# Redesigning a nanobody against a NucS domain protein

The target is an endonuclease NucS C-terminal domain-containing protein from Actinomycetes.

Target sequence: MKDGVEAHLQALLAEHVQLLGEGYTLIRREYMTAIGPVDLLCRDERGGCVAVEIKRRGEIDGVEQLTRYLELLNRDSVLAPVKGVFAAQQIKPQARTLATDRGIRCLTLDYDKMRGMDNDEYRLF

Starting nanobody: EVQLVESGGGVVQPGRSLRLSCAASGFTFRYQDMHWVRQAPGKGLEWIGNIDPFDNKEYNPSLKSLVTISRDDSTNTLYLQMNSLRAEDTAIYYCARSVFLGWDYYIDYWGKGTLVTVSS

Co-folded model of the target and the binder:
């Protein structure tokens, strides 16, 4: 179960998907796989799929979880090839090394800065 | 049209501090990774550092103790604070923007630069 900050980080990143890269678009939040939902599924500027895992604390087990999602998503010929982004407020050095070794991009998030990008008091609509 | 306009350069005495500014326009500044790069007379480009949209910063290890990069997303302005300036810091200082294409990181736009001369 996601805590409130982690859930809000997901919503904020989904609303500001261009923080991942210019030309990125959101396919879906909570894209379901056989082992559970990946936090975000996006398209990069060239139309390729990108899976994003979001944590408050980026540890090795989070990278392993994203690795598992990528293995499953890459079996889907409609989506493949799928690349990964591991996003967290803090990424432990061992987790960053593991992610980098597997070709997973790391992104360090700042919750206060992201909240400032959405100044509508986090209303749904 | 993307534009990057540096300012704040000039002649300064050794040991002094200087803050450079870069006014950005033509893109959503708050989403972009931004860089400072310098070129001393007759030398190649030297990367100073970068700052991402979340204020994460990386610096050239040889310059880390002398420089601070910051940004103000409300005014679309990138800053470089330089301290304890030395004659070897004489250079043209460039502001630059980068993008990811795939997993490759490219500087795609450069400013025209501002000259800093450190001289007695």
């Amino acid at each position: 179960m996601k805590d409130g900050v982690e859930a809000h980080l997901q919503a904020l990143l989904a609303e500001h998907v261009q923080l991942l890269g210019e030309g990125y678009t959101l396919i879906r939040r909570e894209y379901m796989t056989a082992i559970g939902p990946v936090d975000l599924l996006c398209r990069d500027e060239r139309g390729g799929c990108v899976a994003v895992e979001i944590k408050r604390r980026g540890e090795i087990d989070g990278v392993e979880q994203l690795t598992r999602y990528l293995e499953l998503l890459n079996r889907d010929s409609v989506l493949a090839p799928v690349k990964g982004v591991f996003a967290a407020q803090q990424i432990k050095p061992q987790a960053r090394t593991l992610a980098t070794d597997r070709g997973i991009r790391c992104l360090t998030l700042d919750y206060d800065k992201m909240r400032g990008m959405d100044n509508d008091e986090y209303r749904l609509f | 049209e993307v534009q990057l306009v540096e300012s704040g350069g000039g002649v300064v005495q050794p040991g002094r501090s200087l803050r450079l500014s870069c006014a950005a326009s033509g893109f959503t500044f708050r989403y972009q990774d931004m860089h400072w790069v310098r070129q001393a007379p007759g030398k190649g480009l030297e990367w100073i550092g970068n700052i991402d949209p979340f204020d994460n910063k990386e610096y050239n290890p040889s310059l880390k103790s002398l420089v601070t990069i910051s940004r103000d997303d409300s005014t679309n302005t990138l800053y470089l604070q330089m301290n304890s300036l030395r004659a070897e810091d004489t250079a043209i200082y460039y502001c630059a923007r980068s993008v990811f294409l795939g997993w490759d990181y490219y500087i795609d736009y450069w400013g025209k630069g501002t000259l800093v001369t450190v001289s007695s």

Every structure here, and every verdict on binding, is computed rather than measured.

## Round 1: L101I/G102D

In the binder's CDR3 loop, L101 rests against target E45, while G102 has no steady partner. With L101I/G102D, predicted affinity rises sharply, and this becomes the working design.

D102 forms salt bridges with target R46 and K83, while I101 only grazes E45 and R46. The new charge pairing probably drives the gain, though neither change is tested alone.

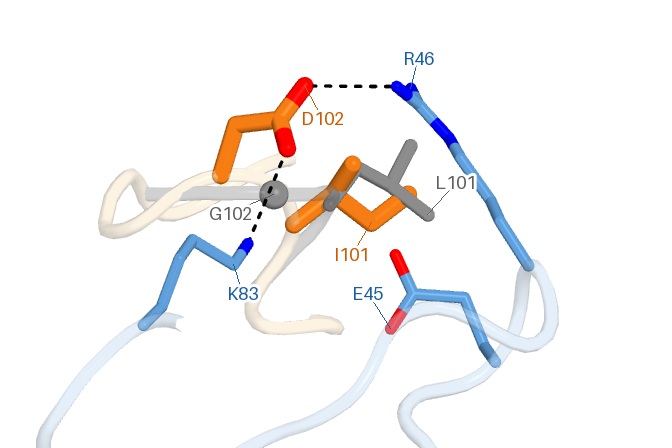
L101I/G102D, with old side chains in gray, new ones in orange, and target E45, R46 and K83 in blue. Each close-up shows one of several predicted models, with close polar atoms joined by dashes; only those that persist from model to model count as bonds in the text.

## Round 2: F54Y/N56S

In CDR2, F54 nestles among target L19, L107, L109, D110 and M114, and N56 hydrogen-bonds to the backbone of target T108. F54Y/N56S is expected to lower affinity greatly.

No reliable bound structure emerges. A tyrosine hydroxyl may suit that mostly greasy pocket poorly, and serine may be too short to reach the backbone.

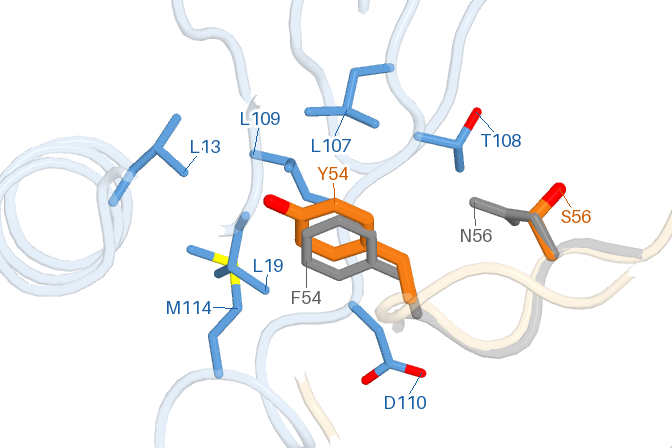
F54Y/N56S overlaid on the earlier pose, near target L19, L107, T108 and M114.

## Round 3: R30E/N56T

R30 in CDR1 lies against target M117, and N56 holds the target strand at T108. R30E/N56T is likely a major setback.

The binder can no longer be placed with confidence. Either the charge reversal or a lost backbone hydrogen bond could be responsible.

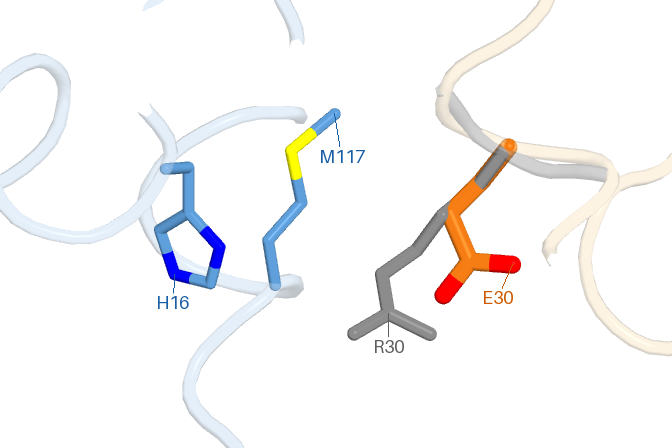
R30E overlaid on the earlier pose, beside target H16 and M117.

## Round 4: F54Y/F100Y

F54 occupies the target's leucine-rich pocket, and F100 in CDR3 leans on target R105. Due to F54Y/F100Y, the modelled interaction is severely undermined.

No convincing complex forms, although each change adds only a hydroxyl. F54Y has now appeared in two large losses, which casts suspicion on it without isolating it.

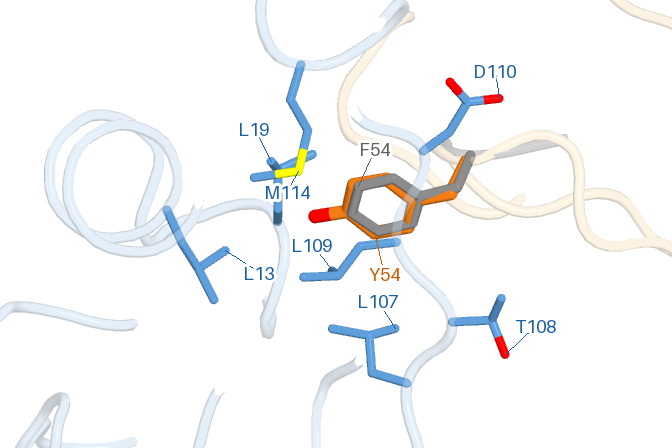
F54Y overlaid on the earlier pose, among target L19, L107, L109 and M114.

## Round 5: Y31G/D55S

Binder Y31 hydrogen-bonds to target H16 and lies across H16, Q18 and L19. Binder D55 makes a salt bridge with target K113. With Y31G/D55S, predicted affinity falls steeply.

The binding arrangement becomes uncertain, plausibly because a broad aromatic contact and a charge pair disappear together.

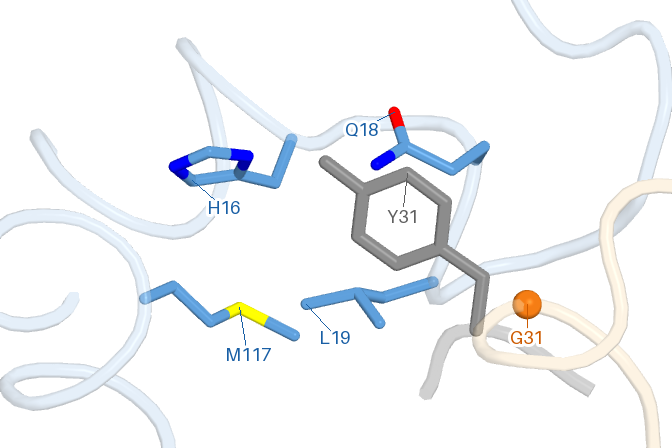
Y31G beside target H16, Q18, L19 and M117.

## Round 6: N56Y/D102L

Binder N56 bonds to target T108, and D102 pairs with target R46 and K83. N56Y/D102L is expected to weaken binding substantially.

There is no dependable pose to inspect. Leucine cannot make the salt bridges, and tyrosine may be too bulky beside the strand.

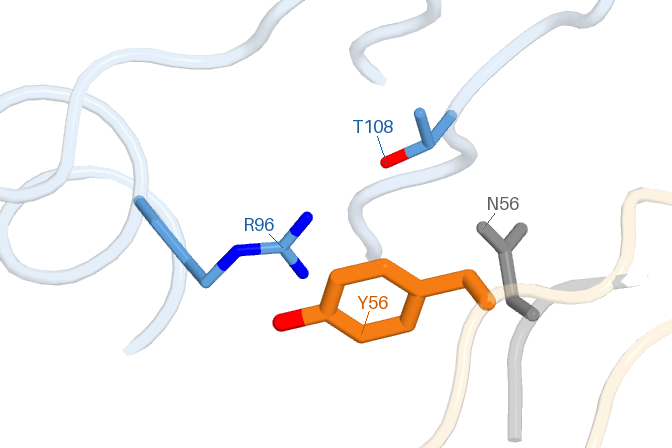
N56Y near target R96 and T108.

## Round 7: Q32G/D52A

Binder Q32 and D52 only brush target E22 and L107, respectively. Q32G/D52A is likely a large step backward.

The model finds no trustworthy placement, which such light contacts do not explain. Perhaps one of these residues helps shape its loop.

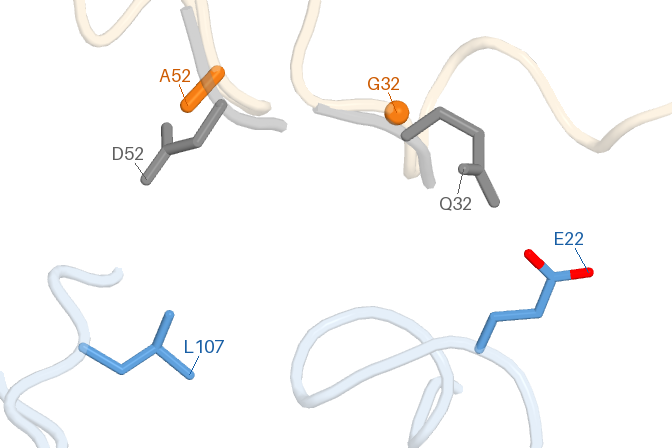
Q32G/D52A with target E22 and L107.

## Round 8: R30I/Q32R

In CDR1, R30 rests on target M117, and Q32 skims target E22. Due to R30I/Q32R, the predicted interaction is reinforced, and both changes join the working design.

I30 keeps the M117 contact, while R32 forms a salt bridge with E22 and binder R97 loses its own. Isoleucine may suit the nonpolar methionine, or R32 may be the better-placed partner for the acid.

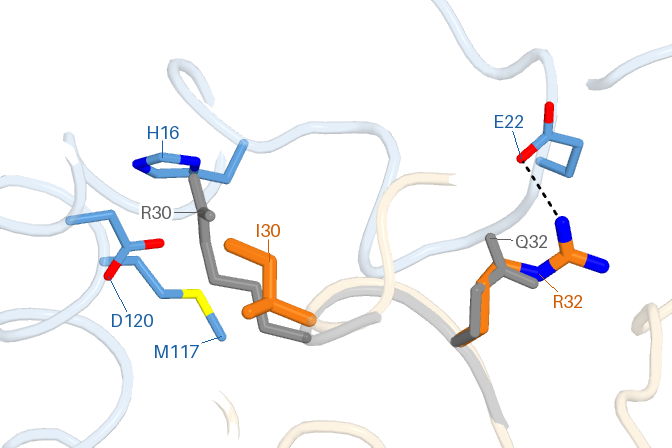
R30I/Q32R near target H16, E22, M117 and D120.

## Round 9: N56Q/F100E

Binder N56 bonds to the target backbone at T108, and F100 sits against target R105. With N56Q/F100E, computed affinity falls.

Q56 touches T108 without the hydrogen bond. E100 only grazes target L20, Y24 and R105, making no salt bridge. Losing the bond, the nonpolar packing or both could account for the drop.

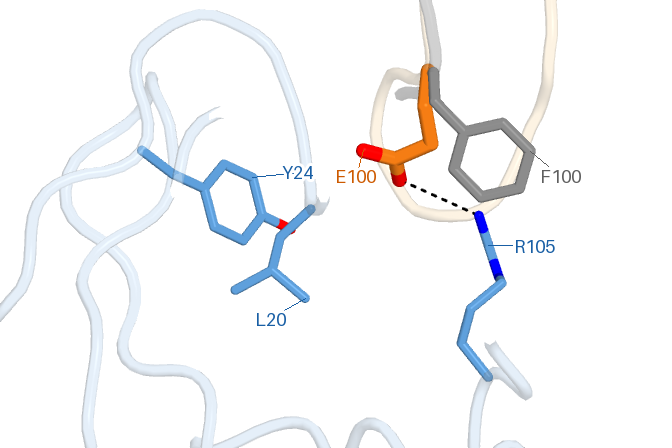
F100E beside target L20, Y24 and R105.

## Round 10: P53F/W103M

P53 in CDR2 touches target L19, and its backbone hydrogen-bonds to K113. W103 in CDR3 covers target K83, V85 and R105 and bonds to the backbone of target G103. P53F/W103M is expected to cost a great deal of affinity.

No clear binding mode remains. Methionine lacks tryptophan's flat ring and NH donor, which may matter, though phenylalanine could also crowd position 53.

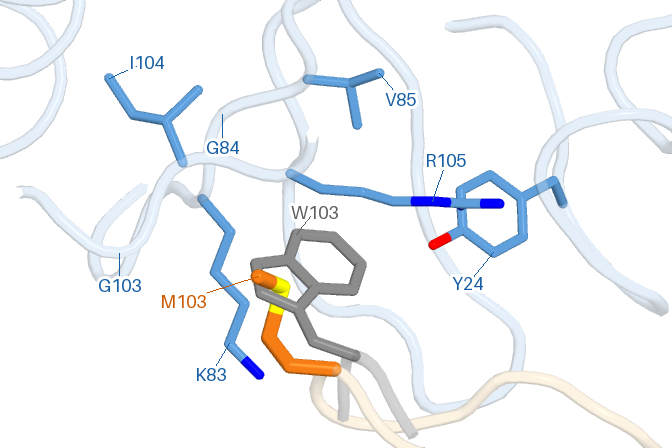
W103M among target K83, V85, G103 and R105.

## Round 11: I30P/D55G

Binder I30 contacts target M117, and D55 pairs with target K113. I30P/D55G is likely a setback.

P30 barely reaches target L19 and M117, and G55 loses the salt bridge. Elsewhere, binder Y31 and I101 gain packing against target M117 and E45, respectively, while D102 approaches the like-charged target D44. The added packing apparently cannot offset the losses.

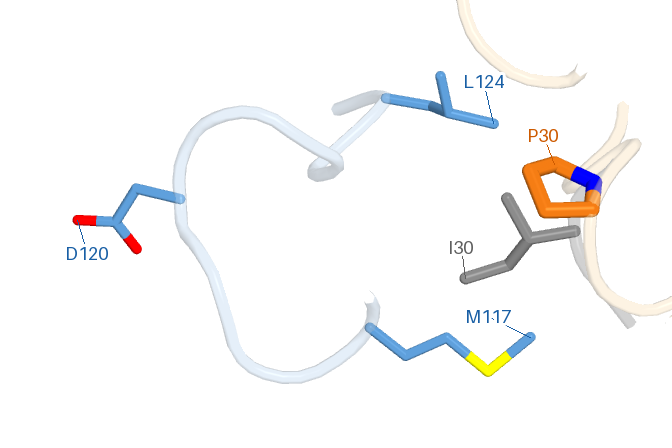
I30P near target M117, D120 and L124.

## Round 12: P53I/I101S

Binder P53 meets target L19 and K113, while I101 lightly touches target E45. Due to P53I/I101S, the modelled interaction is weakened.

I53 keeps proline's contacts, and S101 hydrogen-bonds to E45. Among other shifts, binder Y31 trades its hold on target H16 for a bond to Q18, and D102 loses its bridge to target K83. These indirect losses may outweigh the new bonds.

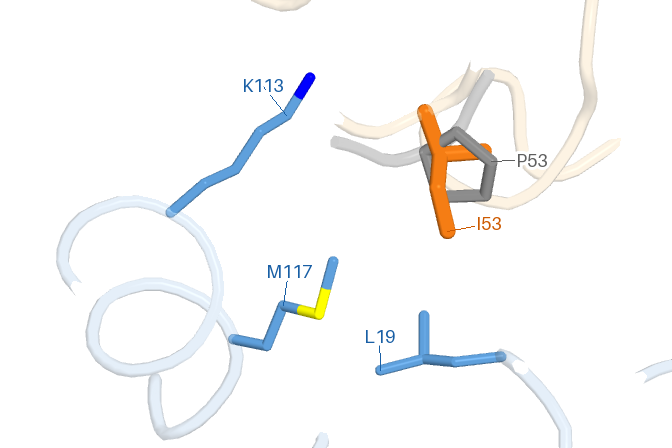
P53I beside target L19, K113 and M117.

## Round 13: P53T/D102A

Binder P53 sits on target L19, and D102 bridges target R46 and K83. With P53T/D102A, predicted affinity drops.

T53 preserves the local contacts, but A102 offers only a backbone hydrogen bond to target E45. Binder W103 also loses target V85 and G103, despite gains elsewhere in CDR3. The missing salt bridges are a plausible cause, consistent with round 6.

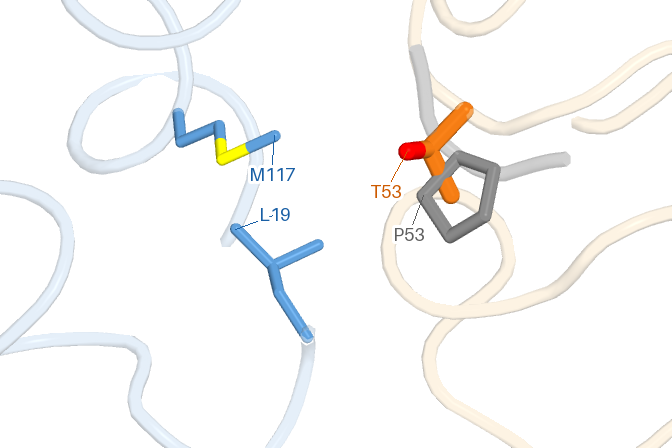
P53T with target L19 and M117.

## Round 14: Y31E/W103R

Binder Y31 lies over target H16, Q18 and L19, and W103 spans target K83, V85 and R105. Y31E/W103R is expected to reduce affinity drastically.

The complex cannot be modelled confidently. Both aromatic surfaces give way to charges, and the arginine may be repelled by K83 and R105.

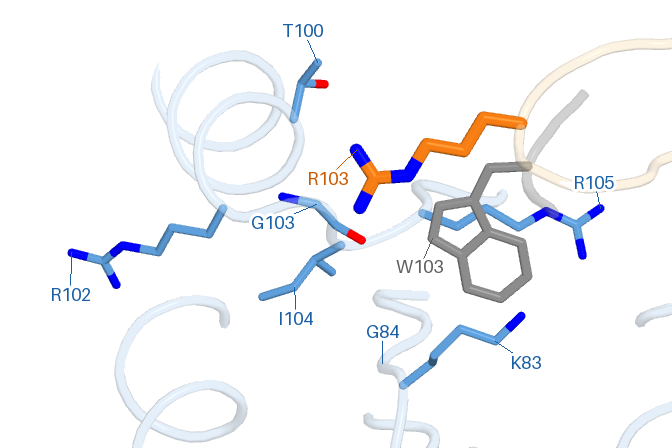
W103R overlaid on the earlier pose, near target K83, G103 and R105.

## Round 15: K57T/F100L

K57 in CDR2 has no stable target contact, and F100 rests on target R105. K57T/F100L is likely an improvement, and both changes are kept.

T57 also has no steady partner, and L100 retains the R105 packing. The only addition is binder D102 nearing the like-charged target D44, so the contacts do not explain the gain.

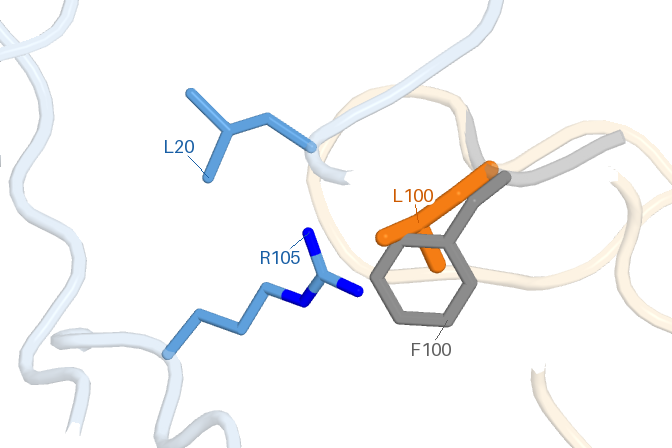
F100L beside target L20 and R105.

## What this target wants

The best design comes from round 15 and carries R30I/Q32R/K57T/F100L/L101I/G102D. It is predicted to bind far better than the start, with a confidently modelled interface.

Final sequence: EVQLVESGGGVVQPGRSLRLSCAASGFTFIYRDMHWVRQAPGKGLEWIGNIDPFDNTEYNPSLKSLVTISRDDSTNTLYLQMNSLRAEDTAIYYCARSVLIDWDYYIDYWGKGTLVTVSS

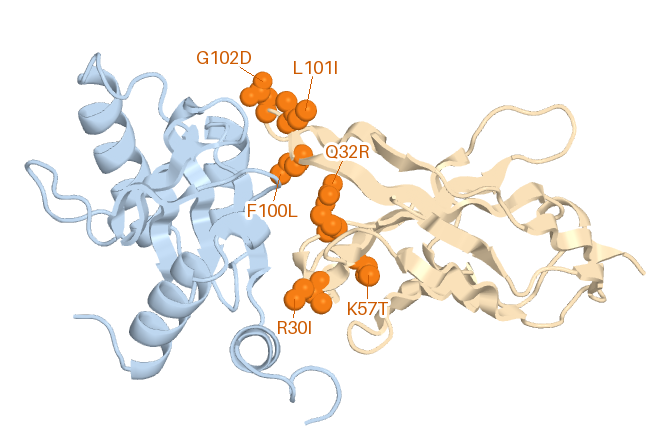
The final complex, with the target in pale blue, the binder in pale orange and the changed side chains as orange spheres.

The predictions favor keeping three aromatic residues on the binder: Y31 against target H16, Q18 and L19, F54 in the leucine-rich pocket, and W103 across target K83, V85 and R105. They also favor matched charges, with binder R32, D55 and D102 facing target E22, K113 and K83, respectively, and framework D73 also pairing with K113.

Binder N56 supplies a hydrogen bond to the target's T108 backbone, and P53 sits against target L19. Every variant replacing either fares worse. At binder positions 30 and 100, the nonpolar isoleucine and leucine serve well.

Because the changes come in pairs, individual blame remains an inference. Still, the predictions argue against a hydroxyl on binder residue 54, proline at 30 or an acid at 100, and against removing the rings at 31 and 103 or the acids at 55 and 102.